Client: What is the target, and where is its site?

Consultant: It is a bacterial HicB family antitoxin from a type II toxin-antitoxin system. The site is a helix, acidic along one stretch and greasier along the next, plus a neighboring strand.

Client: The target sequence is: MFSTYTAKYIKIKSGYMGQLVEWPEIITEGRNLEECREELKDVSQEMILAYRQQGKEIPAGGSLLGK

The starting antibody Fv is: VH: QVQLPESGPRLVKPSETLSLTCSVSGESISSAFSINTWIRQHPGKGLEWIGNIFNIGITNYSPSLKTRLTISIDTSKNQFYLRLNSATAADTAVYYCARRTRRSYSSGDFRSYQHVWGQGTTVTVSS VL: DIVMTQSPLSLPVTPGEPASISCRSSQSPVGSQPSKRLDWYLQKPGQSPQLLIYLVSKRFSGVPDRFSGSGSGTYFTLKISRVEAEDVGVYYCMQSGQLPRTFGQGTKVEIK

The predicted pose of the binder on its target:
């Protein structure tokens, strides 16, 4: 499945919080932007696998237009 | 500092239900996105993934066990559980719980990556 | 299911020498998406497994730099540049790019 999600980042006391715009349930943190981005990718992959096994519809991403 | 003691009966009779508890100490099970996993190791064999539950309640099960398998979570007790119905001798194994998390916002103690296994508990299915 | 095949299954080593363990998947663990979800674990005698390498090549916290991982597609390698006595145990690869998550059958490393 090809899907590109848009991440937004908010600076917090311990680093950054990251959230996918198109899939708001995916929220994570990182000490810096790179770690936060890596964690978002990891959690996204886990959620995609879980949704597929459960037969749930995966939210559409921003795809090629957003990037 | 995070520990994952497994507990439950060590001897299970065939056709009965194998039930195990993983107790999470040293952090809240619901404080950050986490993957709470059951793995087993048959005598003299390698590791087999059983299934997992995310702290938000979503489960993934091994297809070979799915029809007999329930993994659940109780955030108020800081525990997650394995229930495997209709046990057979083929279910004899050491059972491990394991927990993966990247960060916990609510802890104030920021870590890059956390991956912890319990000590394992031996379950024998025998008449 | 993706079958993970390790080679060798038994690896006697001499301390101070390099060691190499391979892990081959029956198909790409990523399916149609790019993903490098391949981990290595060590189970020392009498202990629970512990993570060594994740995402093919990233060392977990506290893992010595003599351990390195590499690979792509269906073929992955764990290398120990200079084996130490404490490195004995059973090494497992695991893919988590597709469900079910699957482990290799293990490679027993022991001092000869």

Consultant: Numbering is sequential along each chain. Antibody residues are marked heavy or light, and all others are the target's. Every structure and outcome here comes from computation, with nothing measured in an assay.

Client: What do heavy F33I and heavy Y113R do?

Consultant: The variant outperforms the start in silico and becomes the parent. In CDR-H1, isoleucine keeps phenylalanine's hydrophobic contact with V43 and M47. In CDR-H3, arginine replaces a tyrosine with no steady contact and pairs with acidic D42, while heavy R102 loses that salt bridge. The pose also shifts, and neither change can be credited alone.

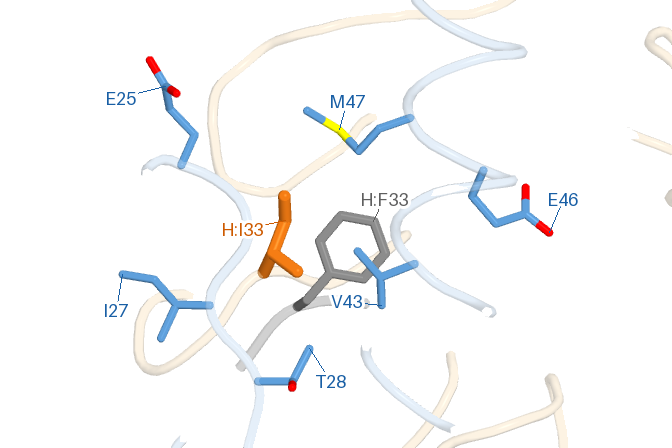
Heavy F33I near V43 and M47, with the old side chain gray, the new one orange and target residues blue. Dashes in these pictures mark polar contacts in a single prediction; some don't hold up in repeat predictions, and the text doesn't count them.

Client: And heavy I35V, heavy S106R and light G97P?

Consultant: They are predicted to impair binding severely. Heavy I35 rests against E46 in the parent, light G97 in CDR-L3 grazes L49, and heavy S106 has no regular partner. The variant cannot be placed reliably, so contacts offer no explanation.

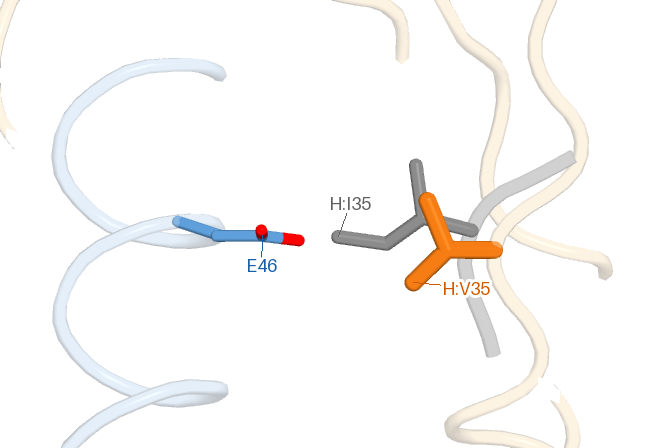
Heavy I35V with E46.

Client: What about heavy F54V with light L99G?

Consultant: This pair underperforms badly in silico. The heavy F54 ring in CDR-H2 covers E46, M47 and A50, contacts that valine loses. Light L99 in CDR-L3 lies against L49 and Q53, whereas glycine only brushes L49. Both changes remove hydrophobic bulk from the helix, the likely cost.

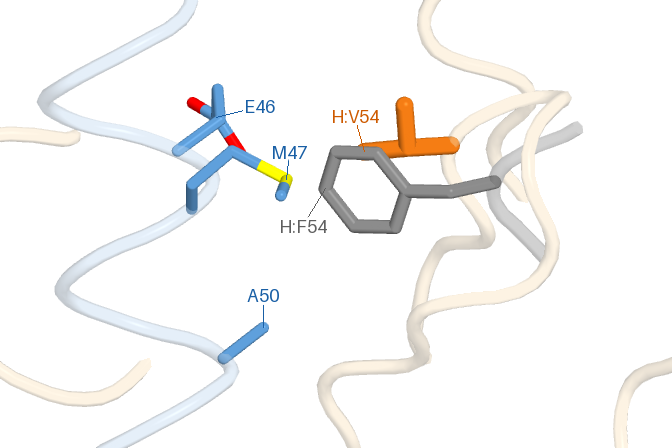
Heavy F54V with E46, M47 and A50.

Client: How do heavy I35Y and heavy S112M fare?

Consultant: The variant underperforms in silico. Tyrosine meets E46 as isoleucine does, and methionine in CDR-H3 gives up only a faint touch on E39. The contacts leave the decline unexplained.

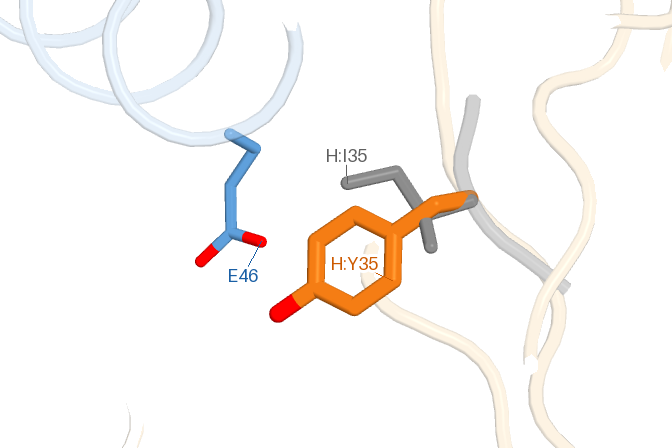
Heavy I35Y with E46.

Client: And heavy T59I with heavy R113Q?

Consultant: Predicted binding is greatly impaired. Heavy position 59 in CDR-H2 keeps its backbone hydrogen bond to Q54. Glutamine trades the D42 salt bridge for a hydrogen bond to E39, and heavy F54 slips off A50. Losing charge beside the acidic patch may matter, but the changes are not separated.

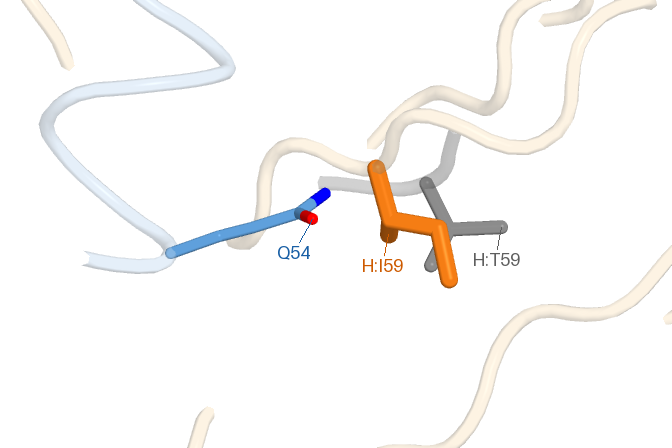
Heavy T59I with Q54.

Client: What of heavy R100K, heavy S107Q and light R37L?

Consultant: In silico, the variant underperforms by a wide margin. In CDR-H3, lysine preserves the bridge to D42 and glutamine just reaches R31. In CDR-L1, light R37 bridges D42 and E46 and hydrogen-bonds to Q45, and leucine loses all of this, making it the main suspect.

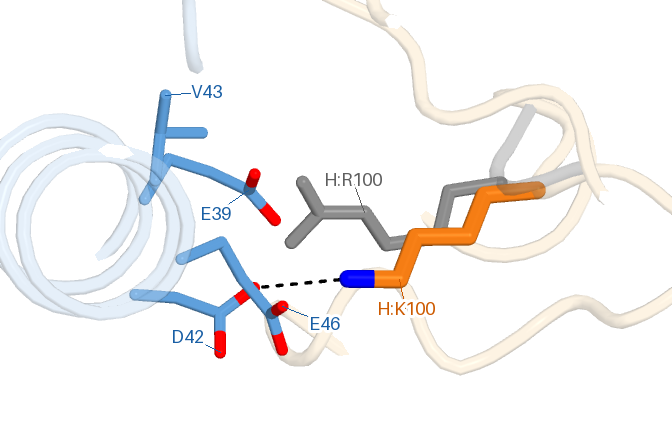
Heavy R100K near E39 and D42.

Client: And heavy R100I with heavy S107N?

Consultant: Predicted binding is essentially unchanged, so the parent stays. Isoleucine drops the D42 bridge, and heavy position 107 has no steady contact either way. Heavy R102 now pairs with D42 and heavy R103 with E29, which may compensate.

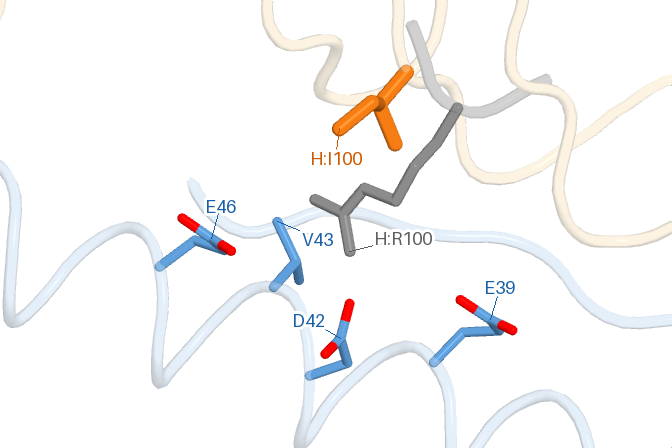
Heavy R100I near E39 and D42.

Client: What do heavy R102Y, heavy F110G and light S32D do?

Consultant: They are predicted to improve binding greatly, and all three enter the parent. In CDR-H3, heavy R102 only skims E29, whereas tyrosine lies across E39, D42 and V43, hydrogen-bonding to D42 and, by its backbone, to T28. A ring with a hydroxyl suits this partly greasy, partly acidic surface. In CDR-L1, aspartate keeps the I48 contact and adds a salt bridge to R52. These gains plausibly outweigh losing heavy F110's contact with E29 and G30 and heavy R113's bridge to D42.

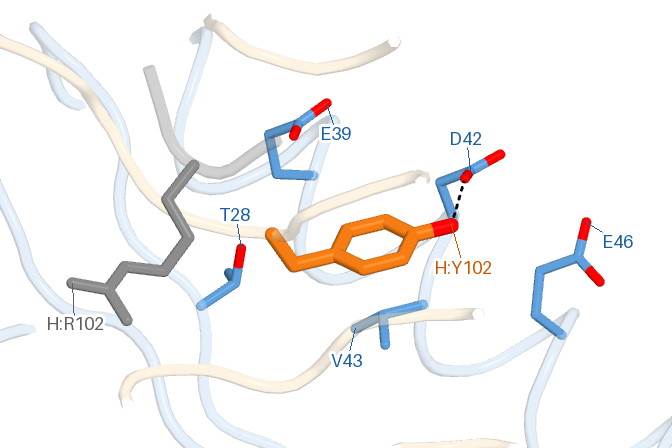
Heavy R102Y near T28, E39, D42 and V43, with the old binder laid onto the new pose.

Client: What about heavy I58A, heavy Y102W and light R101N?

Consultant: The variant underperforms heavily in silico, and its pose shifts. Alanine in CDR-H2 keeps Y51 but loses A50. Tryptophan holds D42 and V43 and reaches E46, but leaves T28 and E39. Asparagine in CDR-L3 forfeits a salt bridge to E46. Any of these losses could contribute.

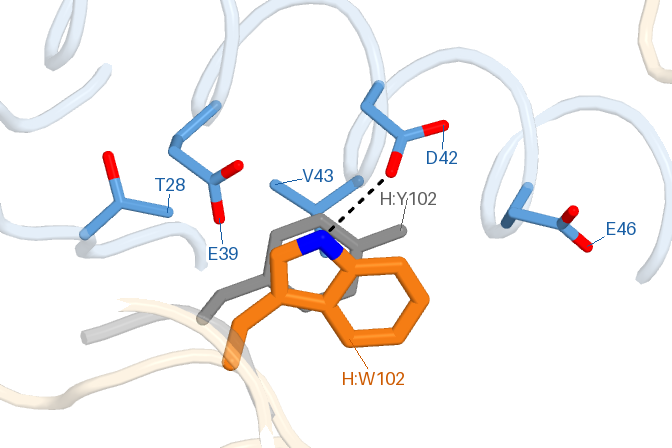
Heavy Y102W near T28, E39, D42, V43 and E46.

Client: And light D32L, light R37G and light G97E?

Consultant: A large impairment of binding is predicted. Leucine loses I48 and the R52 bridge, glycine loses the D42 and E46 bridges, and glutamate still only grazes L49. Removing complementary charges from CDR-L1 is the probable cause.

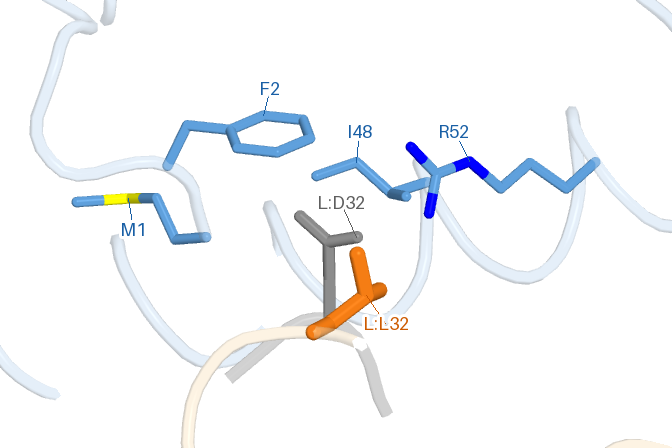
Light D32L near I48 and R52.

Client: How do heavy R100H, heavy T101I and heavy Y102G fare?

Consultant: They underperform in silico. Histidine loses arginine's bridges to E39 and D42, isoleucine makes only faint contact, much like threonine, and glycine gives up the tyrosine's packing and hydrogen bonds. CDR-H3 probably loses too much of its hold on the acidic patch.

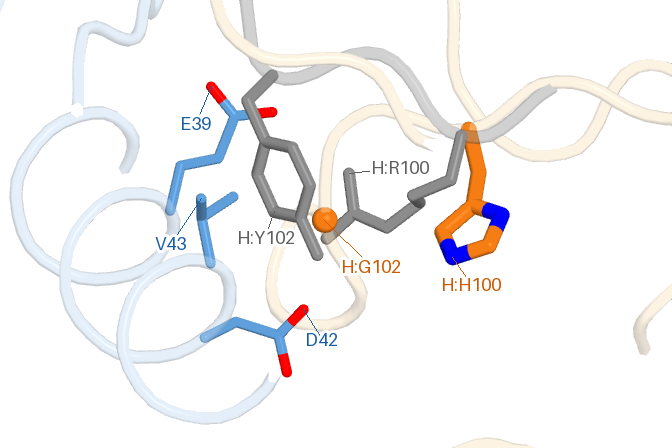
Heavy Y102G and heavy R100H near E39, D42 and V43, with the old binder laid onto the new pose.

Client: And heavy Q114K with light P34G?

Consultant: The variant matches the parent in silico and is not kept. Lysine in CDR-H3 loses a marginal contact with E39, and light position 34 in CDR-L1 has no steady partner before or after. Both seem peripheral.

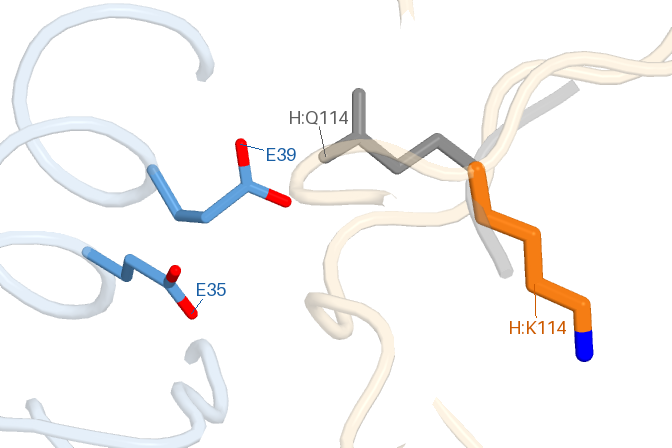
Heavy Q114K near E35 and E39.

Client: What of heavy R100P with light S96T?

Consultant: The pair is predicted to impair binding. Threonine in CDR-L3 skims E46 and L49 just as serine does. Proline removes the E39 and D42 bridges, the pose shifts, and heavy Y102 loses its hold on D42 and its bond to T28. Since isoleucine is tolerated here in an earlier parent, a disturbed loop may matter as well as lost charge.

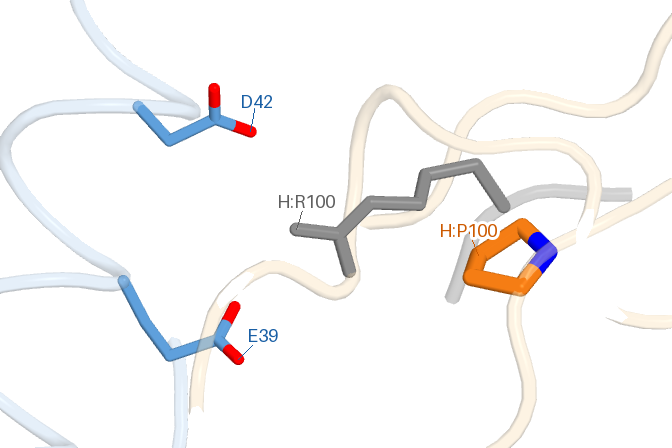
Heavy R100P with E39 and D42.

Client: And heavy N60S with heavy R103P?

Consultant: Predicted binding holds level, and the parent remains. Serine in CDR-H2 loses asparagine's hydrogen bonds to Q53 and the A50 backbone. Proline settles against E39, where arginine only brushes T28 and E29, and heavy Y105 replaces heavy S104 on E29 and G30. Gains and losses may cancel.

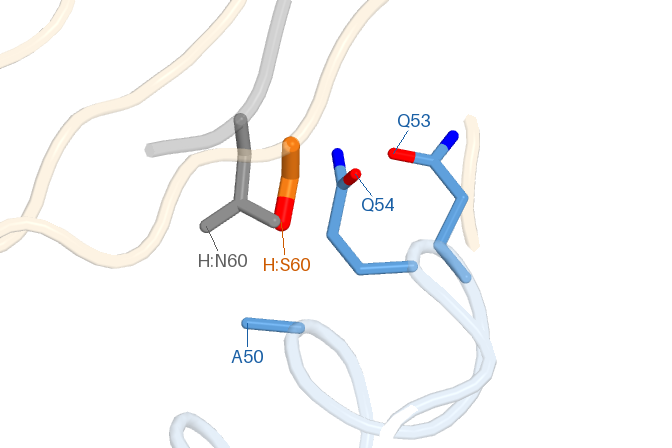
Heavy N60S with A50, Q53 and Q54.

Client: What about heavy N60S with heavy Y61L?

Consultant: This variant outperforms the parent in silico, and both changes are kept. Serine again sheds those hydrogen bonds, while its neighbor leucine retains tyrosine's backbone bond to Q53, so local contacts do not explain the gain. Farther away, heavy I33 gains a backbone bond with I27, heavy A32 meets E29 and heavy I56 meets E25. These may help, though similar contacts appear in variants that underperform.

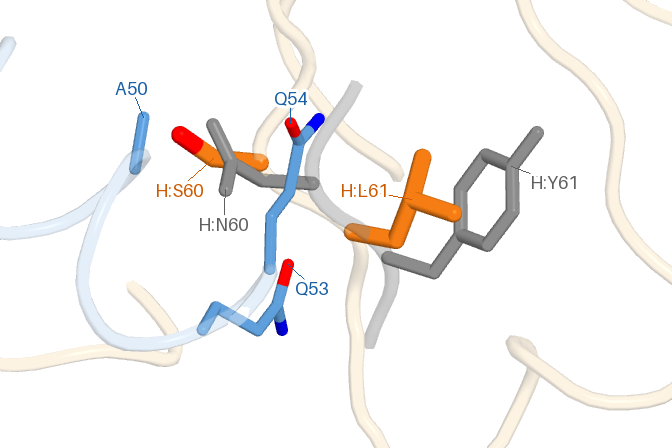
Heavy N60S and heavy Y61L with A50, Q53 and Q54.

Client: Which design is best overall?

Consultant: That last variant, which far outperforms the start in silico with a confidently predicted interface. It carries heavy F33I, heavy N60S, heavy Y61L, heavy R102Y, heavy F110G, heavy Y113R and light S32D.

Its sequence is: VH: QVQLPESGPRLVKPSETLSLTCSVSGESISSAISINTWIRQHPGKGLEWIGNIFNIGITSLSPSLKTRLTISIDTSKNQFYLRLNSATAADTAVYYCARRTYRSYSSGDGRSRQHVWGQGTTVTVSS VL: DIVMTQSPLSLPVTPGEPASISCRSSQSPVGDQPSKRLDWYLQKPGQSPQLLIYLVSKRFSGVPDRFSGSGSGTYFTLKISRVEAEDVGVYYCMQSGQLPRTFGQGTKVEIK

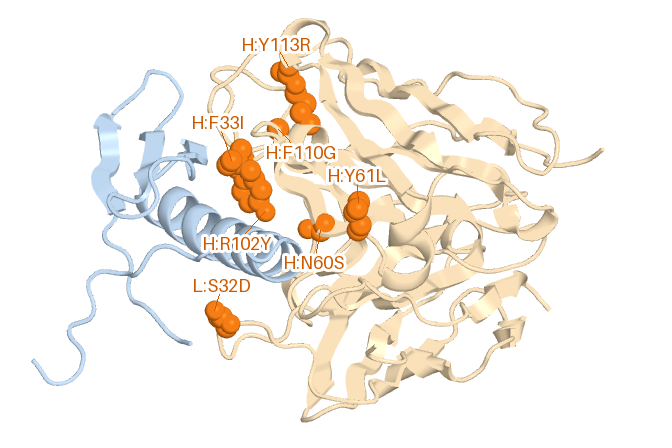
The final complex, with the target pale blue, the binder pale orange and side chains that differ from the start as orange spheres.

Client: What does this target want from a binder?

Consultant: The predictions favor hydrophobic cover along the helix: heavy I33 on V43 and M47, an aromatic heavy F54 over E46, M47 and A50, heavy I58 on A50 and Y51, and light L99 on L49. They favor matched charges, with light R37 facing D42 and E46, light R101 facing E46, and light D32 facing R52. Tyrosine at heavy 102 spans the acidic patch and the strand, while heavy positions 59 and 61 hold Q54 and Q53 by backbone bonds that survive substitution.

They disfavor shrinking those hydrophobic anchors, neutralizing those charges, replacing heavy I35 or heavy Y102, and putting proline at heavy 100. Because the changes come in groups, each single-position preference remains an inference.